# Shaping a minibinder against a pentapeptide repeat protein

The target was a pentapeptide repeat-containing protein from Bacillota. Its binding site lay mainly across short strands and adjoining loops, where acidic, small polar and hydrophobic side chains sat close together.

Target sequence: MDIYIQLKKYTDYSLGLSNEKSKLFYEDTSLNNIIFTNYDLNNSSFLEVNFIECDFSQVYMSGASLCGSTFEECIFKDNVYKKGNSDHAIFKNSNFEGIDAFRTSFYECTFSELTIIDSDMRNCSFSDATFSNVIFKNVNFDSSSFNSSVFKNVKFIDCSFEKLRFNDAIGIESVDFENTNIIIDGETKRYQGNEIKNYF

Starting 79-residue minibinder: MKITEEEKKKILEILDELKKKGLLDKFVELVQKGDAEAYNKFKMKQKLVNKVHDKIATLFGMGNDDLPFLKEVVTQALQ

The predicted pose of the binder on its target:
Amino acid sequence: MDIYIQLKKYTDYSLGLSNEKSKLFYEDTSLNNIIFTNYDLNNSSFLEVNFIECDFSQVYMSGASLCGSTFEECIFKDNVYKKGNSDHAIFKNSNFEGIDAFRTSFYECTFSELTIIDSDMRNCSFSDATFSNVIFKNVNFDSSSFNSSVFKNVKFIDCSFEKLRFNDAIGIESVDFENTNIIIDGETKRYQGNEIKNYF
Amino acid sequence: MKITEEEKKKILEILDELKKKGLLDKFVELVQKGDAEAYNKFKMKQKLVNKVHDKIATLFGMGNDDLPFLKEVVTQALQ
Repeated sequence: MDIYIQLKKYTDYSLGLSNEKSKLFYEDTSLNNIIFTNYDLNNSSFLEVNFIECDFSQVYMSGASLCGSTFEECIFKDNVYKKGNSDHAIFKNSNFEGIDAFRTSFYECTFSELTIIDSDMRNCSFSDATFSNVIFKNVNFDSSSFNSSVFKNVKFIDCSFEKLRFNDAIGIESVDFENTNIIIDGETKRYQGNEIKNYF
Repeated sequence: MKITEEEKKKILEILDELKKKGLLDKFVELVQKGDAEAYNKFKMKQKLVNKVHDKIATLFGMGNDDLPFLKEVVTQALQ
């Protein structure tokens, strides 16, 4: 079945434009050059799916599961992805801009060769994740965890951290922090630049 | 709510994936206990459990974070 037919059916059901019940579920397949813009992916499941050159711009996908999926050369812009499950996912050459990922899990994810900018990533789990050649710019990581994560060639620019959670992180000493604030233990203290490393 | 015989068969098929990997007993224990913290920690660490959770949730059009719903349908399927 053409994926765009399924996307339209699910979107119409989700928006109350159709009473025909619909489910959006893919597993163990590849989706290439799909434009998801203007479709509703809330509460959908894409399990161990390989996405290549797909466009997720302006997609609502809260509660969606991307567990074990791979994203190569994908676009994520202006997404709402709250309470999502991206556990064990791989993101490669796939930039993120304007993402609302509040309470989303990225447990044991791999992020490589990408930039994440202007995003809300509060209350996220990045535990056991691997970051290689990644730039974060203007991202809110308050109440998020990077415990047991691995960092290789990573930079945080204009980011925010409340309650630093980098326990057992590998490579954190090499991470570049620029103009990045932290908030510590019941008192708001703001530090700029490399002074953050004094709290690891 | 009452699951259909078709839904029961699909759930049992999905749970068989856990049985083959020796994870079914612990999965059932934690789901029926209803302790969200313990269950979510187990689910997060085990990719297969994570996928099984989401397969069952999708079967019923539910989001990926409803442990009470999962408990209800798994319990019915195992009766």

All structures and binding effects described here were computed, not measured. The binder laid its fourth helix across the site, flanked by its third helix and a loop. Each variant was built on the best design so far, called the working design, and compared with it.

## The H88 edge and the acidic patch

K45->Q changed a third-helix lysine that only grazed target Y107. The variant was predicted to bind more loosely and was set aside. It could not be placed reliably on the target, which so marginal a contact did not explain.

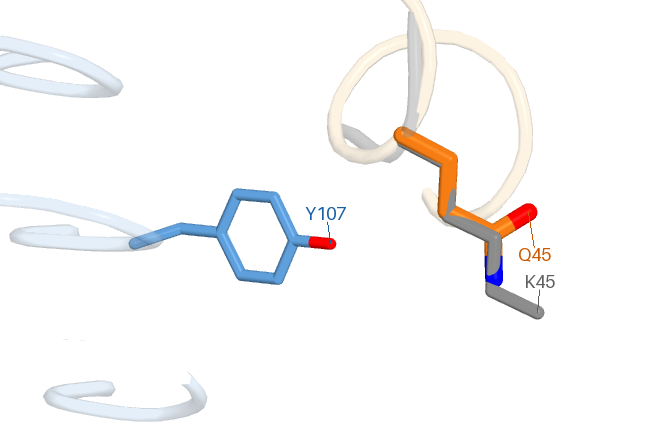
K45->Q near target Y107, with the old side chain gray, the new one orange and target residues blue. The close-ups each come from a single predicted structure, whose polar contacts are dashed; the text goes by what most predictions agree on, which may be fewer bonds.

K47->L replaced a fourth-helix lysine that formed a salt bridge with target E48 and rested against H88. With leucine in place, the binder was predicted to bind better, and the mutation was kept. Leucine still met target H88, while binder K51 gained a salt bridge to target D28. A nonpolar side chain may have suited this edge while leaving the nearby acids to K51.

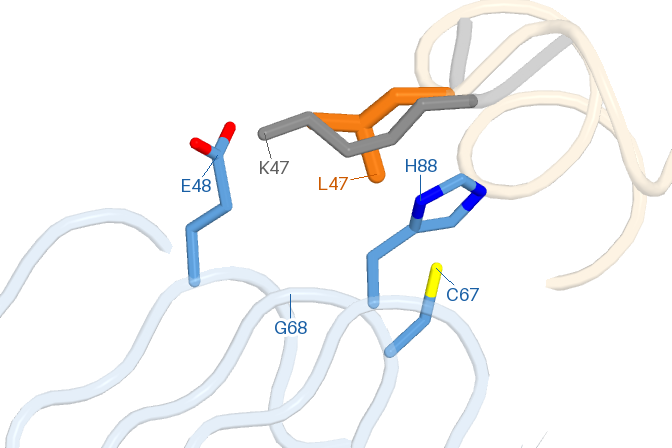
K47->L beside target E48, C67, G68 and H88.

L47->V and K51->I altered that leucine on target H88 and the lysine bridging target E27, D28 and E48, the acidic patch. Computed binding was far weaker, and both were discarded. No dependable pose emerged, plausibly because isoleucine could not pair with the acids, although the shorter valine may have contributed.

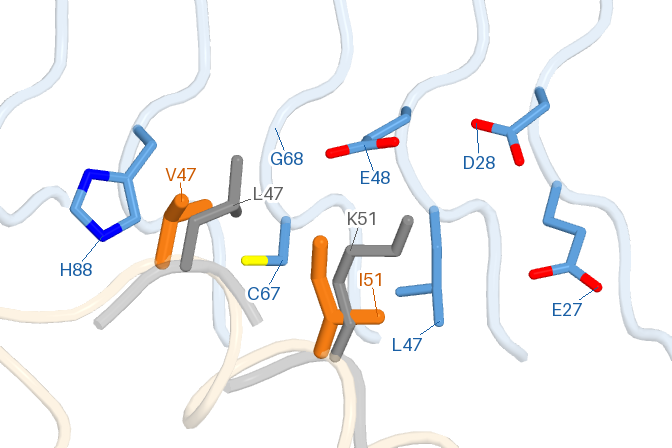
L47->V and K51->I with target E27, D28, E48 and H88.

K51->R exchanged the same lysine, which also lay against target L47, for arginine. The modelled binder held the target less firmly, so lysine stayed. Arginine preserved the salt bridges, but hydrogen bonds from binder D54 to target N85 and from binder N64 to target G63 disappeared. In this setting, the larger group may have displaced its neighbours.

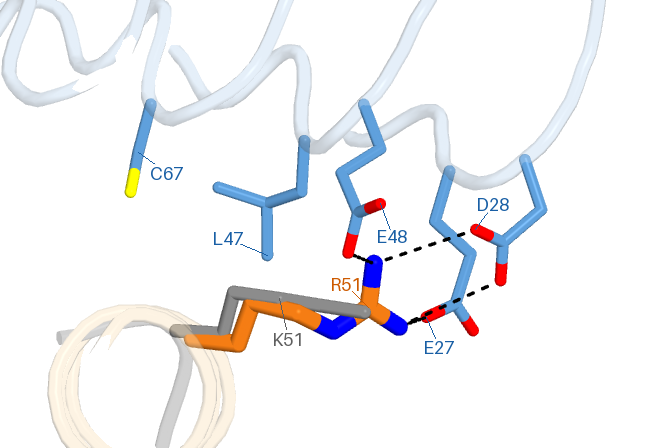
K51->R among target E27, D28, L47 and E48.

K45->H and L47->H put histidines at the positions skimming target Y107 and resting on H88. This variant was predicted to bind far more loosely and was dropped. It had no reliable pose; losing leucine's nonpolar contact was a possible cause, though neither change was isolated.

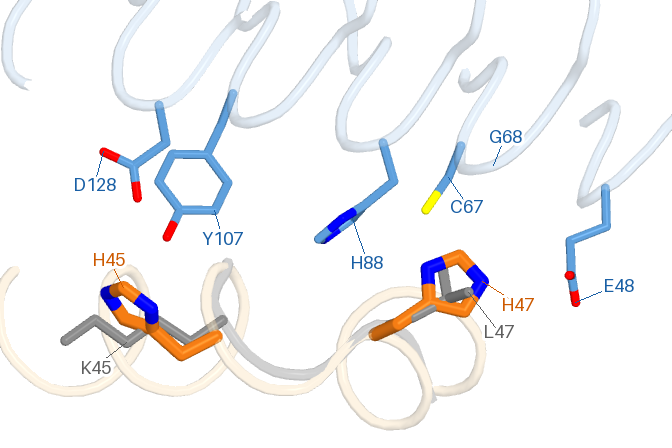
K45->H and L47->H overlaid on the earlier pose, near target E48, H88 and Y107.

## The fourth helix and the following loop

L59->S and N64->Y changed a helix residue whose backbone bonded to target K23 and a loop asparagine that hydrogen-bonded to the target backbone at G63, A64 and K83. With both in place, the binder was expected to bind worse, and neither was kept. Its placement became uncertain, perhaps because tyrosine could not reproduce the compact amide's bonds.

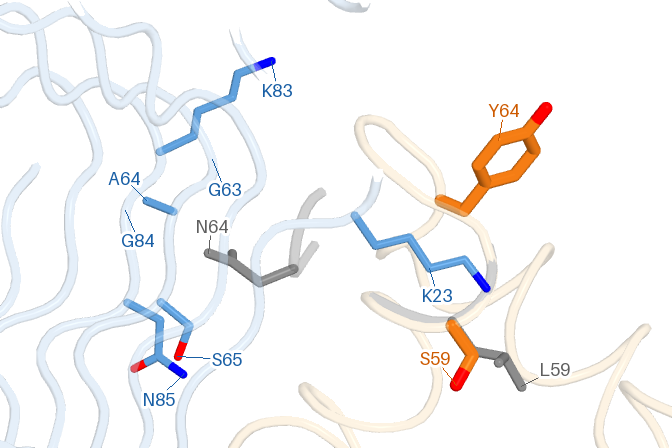
L59->S and N64->Y overlaid on the earlier pose, near target K23, G63, A64 and K83.

D54->N, K55->R and D65->Q came together. Binder D54 had hydrogen-bonded to target S65 and N85, K55 had paired with target E27 and lain on F25 and L47, and D65 had brushed target K83. Predicted binding was about the same, and the working design stood. Binder N54 kept the S65 bond and R55 the F25 and E27 contacts, while Q65 made no lasting contact. These conservative changes apparently preserved what mattered.

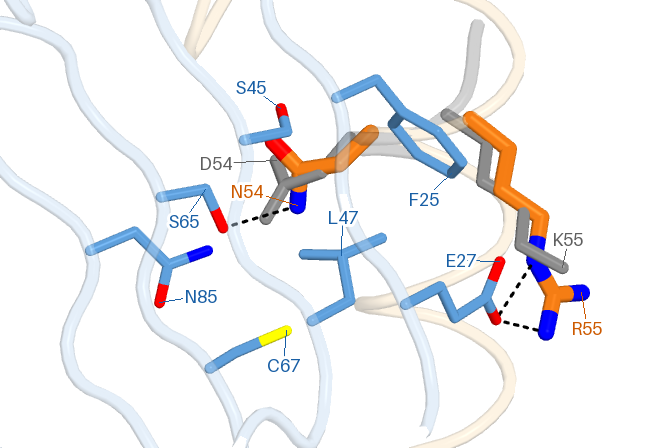
D54->N and K55->R with target F25, E27, S65 and N85.

K51->H, K55->M and G63->H replaced both lysines facing the acidic patch and a loop glycine lightly touching target N43 and G63. The modelled binder held the target far less firmly and was rejected. No trustworthy pose remained, consistent with lost charge pairing, although replacing glycine might also have strained the loop.

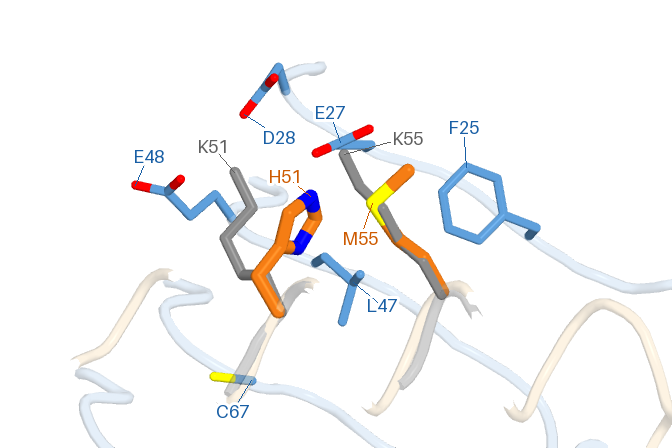
K51->H and K55->M overlaid on the earlier pose, near target F25, E27, D28 and E48.

L47->A and N64->E changed the leucine on target H88 and the asparagine bonded to the target's loop backbone. The variant was predicted to bind far more loosely and was not retained. It lacked a settled pose. Alanine offered less packing surface and glutamate could not donate side-chain hydrogen bonds, so either might have been responsible.

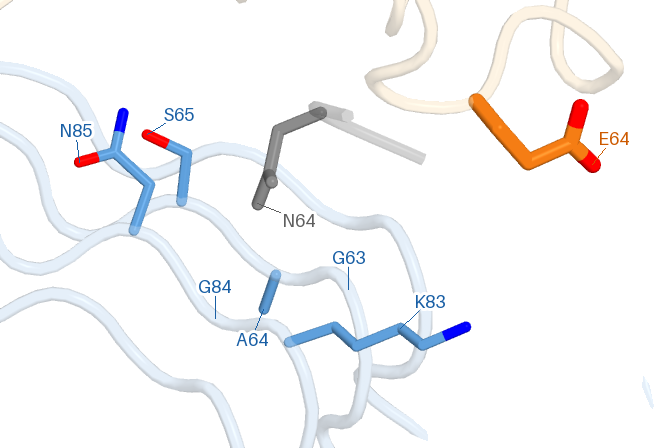
N64->E overlaid on the earlier pose, near target G63, A64 and K83.

N50->W and D54->L replaced fourth-helix residues that hydrogen-bonded to target N85 and D87, and to S65 and N85, respectively. With these in place, the binder was expected to bind worse, and both were dropped. It could not be positioned with confidence, suggesting that bulky hydrophobic groups fitted this polar stretch poorly.

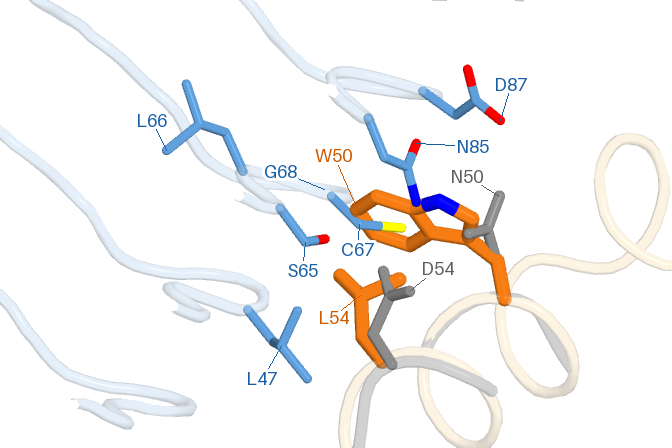
N50->W and D54->L overlaid on the earlier pose, near target S65, C67, N85 and D87.

## The Y107 flank and the central strands

M44->H changed a third-helix methionine that lay on target Y107 and bonded through its backbone to H88, while A57->K changed a fourth-helix alanine with no stable contact. Computed binding was stronger, and both entered the working design. Binder H44 kept the old contacts and added a hydrogen bond to target D87; K57 merely grazed target G63. Binder L47 also reached target C67, and D54 gained a bond to target S45 while losing that to N85. Histidine's polar ring may have helped, but its share was not isolated.

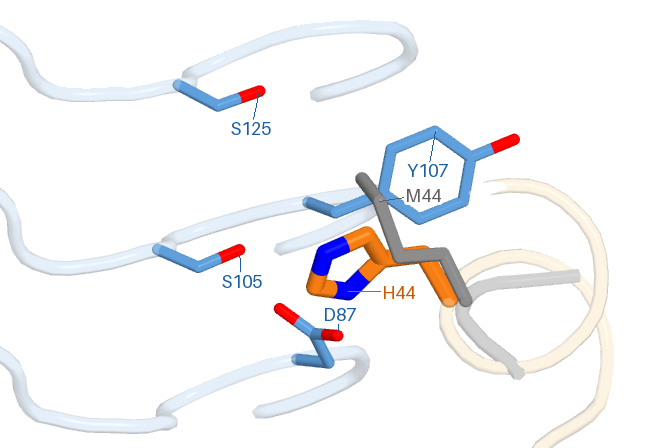
M44->H beside target D87, S105 and Y107.

K51->A and M62->Q altered the lysine at the acidic patch and a loop methionine just reaching target N43. The modelled binder held the target far less firmly, and the pair was discarded. Binder A51 touched only target L47, while Q62 settled against target N43. The missing salt bridges were the likeliest cause.

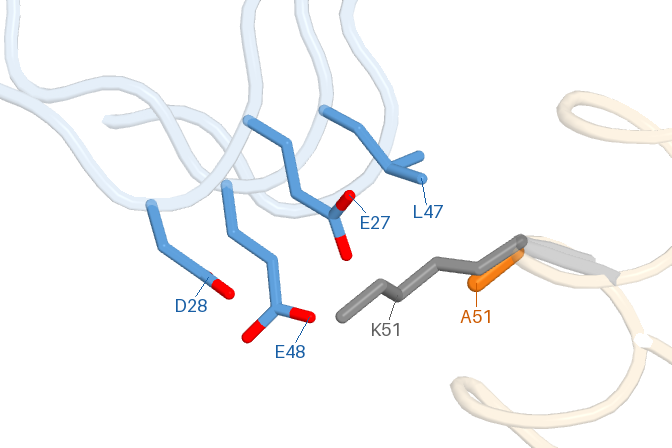
K51->A with target E27, D28, L47 and E48.

K51->R and D54->A changed that lysine again, along with the aspartate that bonded to target S45 and lay against L47 and S65. The variant was predicted to bind far more tightly, and both were carried forward. Arginine kept the salt bridges, alanine rested on target L47, and binder K57 now hydrogen-bonded to the target backbone at N43 and S44. Since arginine alone had fared worse earlier, its value probably depended on context; removing a partly buried carboxylate may have let the helix seat better.

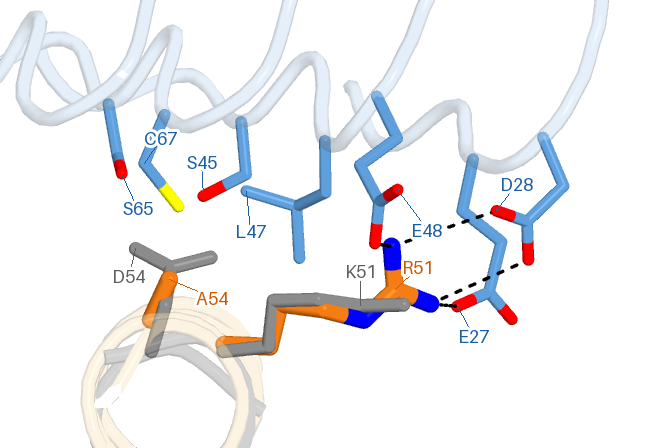
K51->R and D54->A with target E27, D28, S45, L47 and E48.

H44->S, L47->R and T58->N replaced the histidine at target D87 and Y107, the leucine against target E48, C67 and H88, and a threonine that lay on target F25 and bonded to S45. With these in place, the binder was expected to bind far worse, and none was kept. Serine retained histidine's contacts, arginine paired with target E48, and asparagine bonded to the target L24 backbone instead of S45. Binder R51 and K55 both lost contact with target L47, suggesting that the new polar bonds came at the expense of central packing.

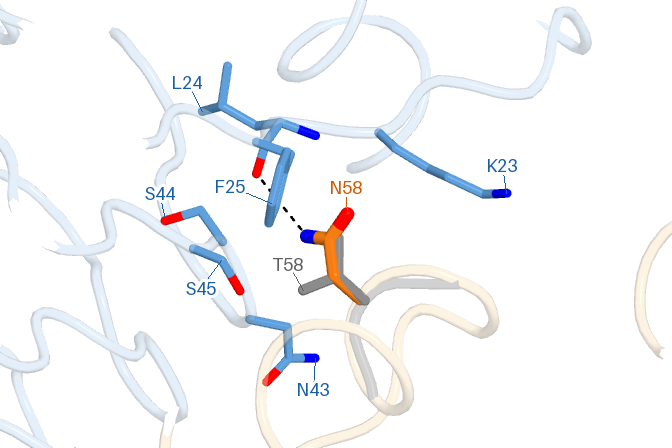
T58->N beside target L24, F25 and S45.

K45->S shortened the lysine at the fringe of target H88 and Y107. Predicted binding was essentially unchanged, and lysine remained. Serine made the same faint contacts, suggesting that positive charge was not required here.

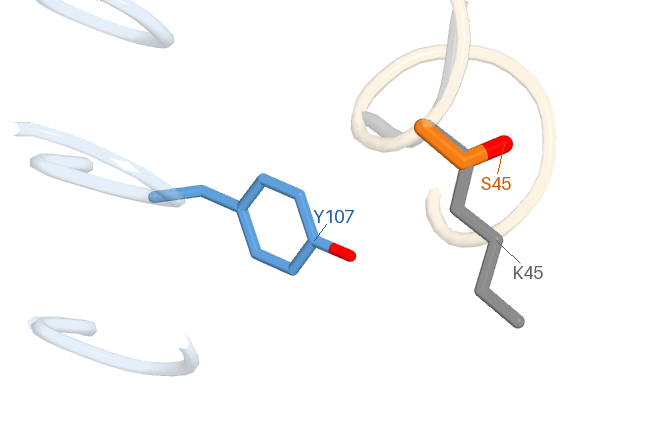
K45->S near target Y107.

H44->Q and R51->K exchanged the histidine bonded to target D87 and the arginine at the acidic patch. The modelled binder held the target about as firmly, leaving the working design unaltered. Glutamine kept the target H88 and Y107 contacts and bonded to S105 instead of D87, while lysine kept the salt bridges. A like-charge approach between binder K10 and target K23 also vanished. Both positions seemed to accept similar chemistry in this setting.

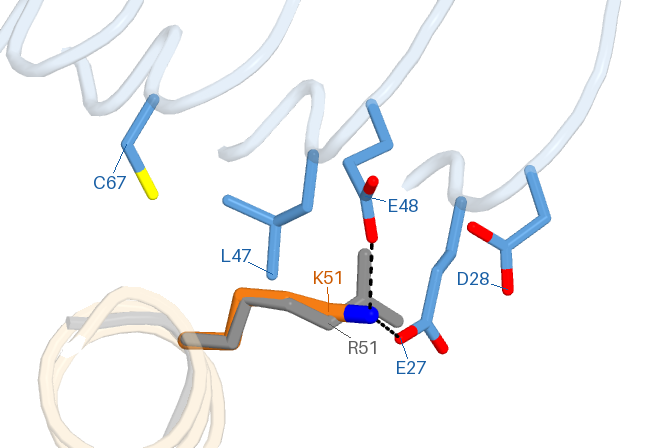
R51->K among target E27, D28, L47 and E48.

## The surface around target N43 and F25

K33->A, Q46->S and G61->N changed a second-helix lysine and a loop glutamine, neither in steady contact, and a loop glycine that skimmed target N43. The variant was predicted to bind more tightly and became the working design. Binder N61 hydrogen-bonded to the target S22 backbone and, through its own backbone, to target N43. Binder A33 stayed clear and S46 only brushed target H88, making the new bonds a plausible but unproven explanation.

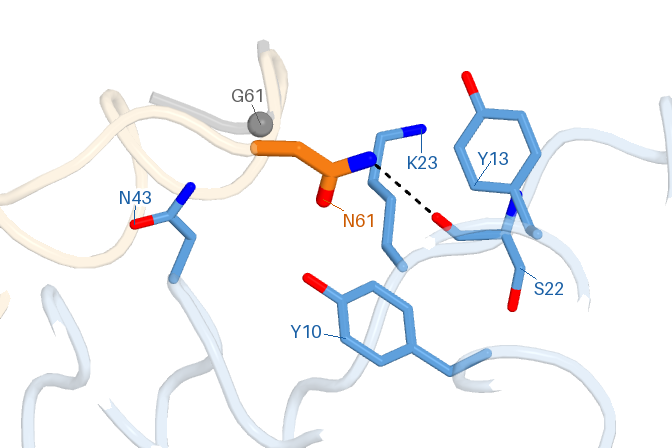
G61->N near target S22, K23 and N43.

A54->H and T58->W altered the alanine on target L47 and the threonine against target F25 and S45. Computed binding was far weaker, and neither was adopted. No credible pose was found, probably because large rings crowded the place where the helix lay close to the strands.

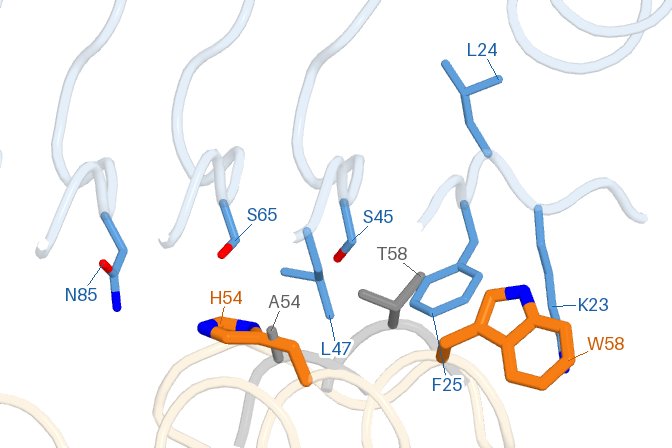
A54->H and T58->W overlaid on the earlier pose, near target F25, S45, L47 and S65.

## What the target surface favored

The best design carried K33->A, M44->H, Q46->S, K47->L, K51->R, D54->A, A57->K and G61->N. It was predicted to bind far better than the start, with a confidently modelled interface that also included a salt bridge from binder K43 to target D87.

Its sequence was: MKITEEEKKKILEILDELKKKGLLDKFVELVQAGDAEAYNKFKHKSLLVNRVHAKIKTLFNMGNDDLPFLKEVVTQALQ

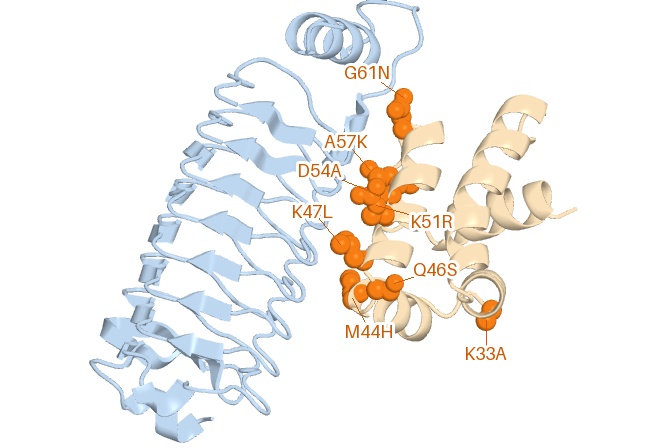
The whole final complex, with the target pale blue, the binder pale orange and side chains differing from the start as orange spheres.

The predictions favored a fourth helix with lysine or arginine at binder positions 51 and 55 facing the acidic patch, and leucine at 47 against target C67 and H88. Close to the strands they favored small residues: threonine at 58 and alanine at 54, the latter introduced alongside R51. Around this core, they favored hydrogen-bonding side chains, with histidine or glutamine at 44, asparagine at 50, and binder K57, N61 and N64 reaching the target backbone.

The predictions disfavored variants that removed the positive charge at 51, put bulky groups at 50, 54 or 58, or replaced binder L47 or N64. Because these mutations came in combinations, the cautions applied more securely to the combinations than to any single residue.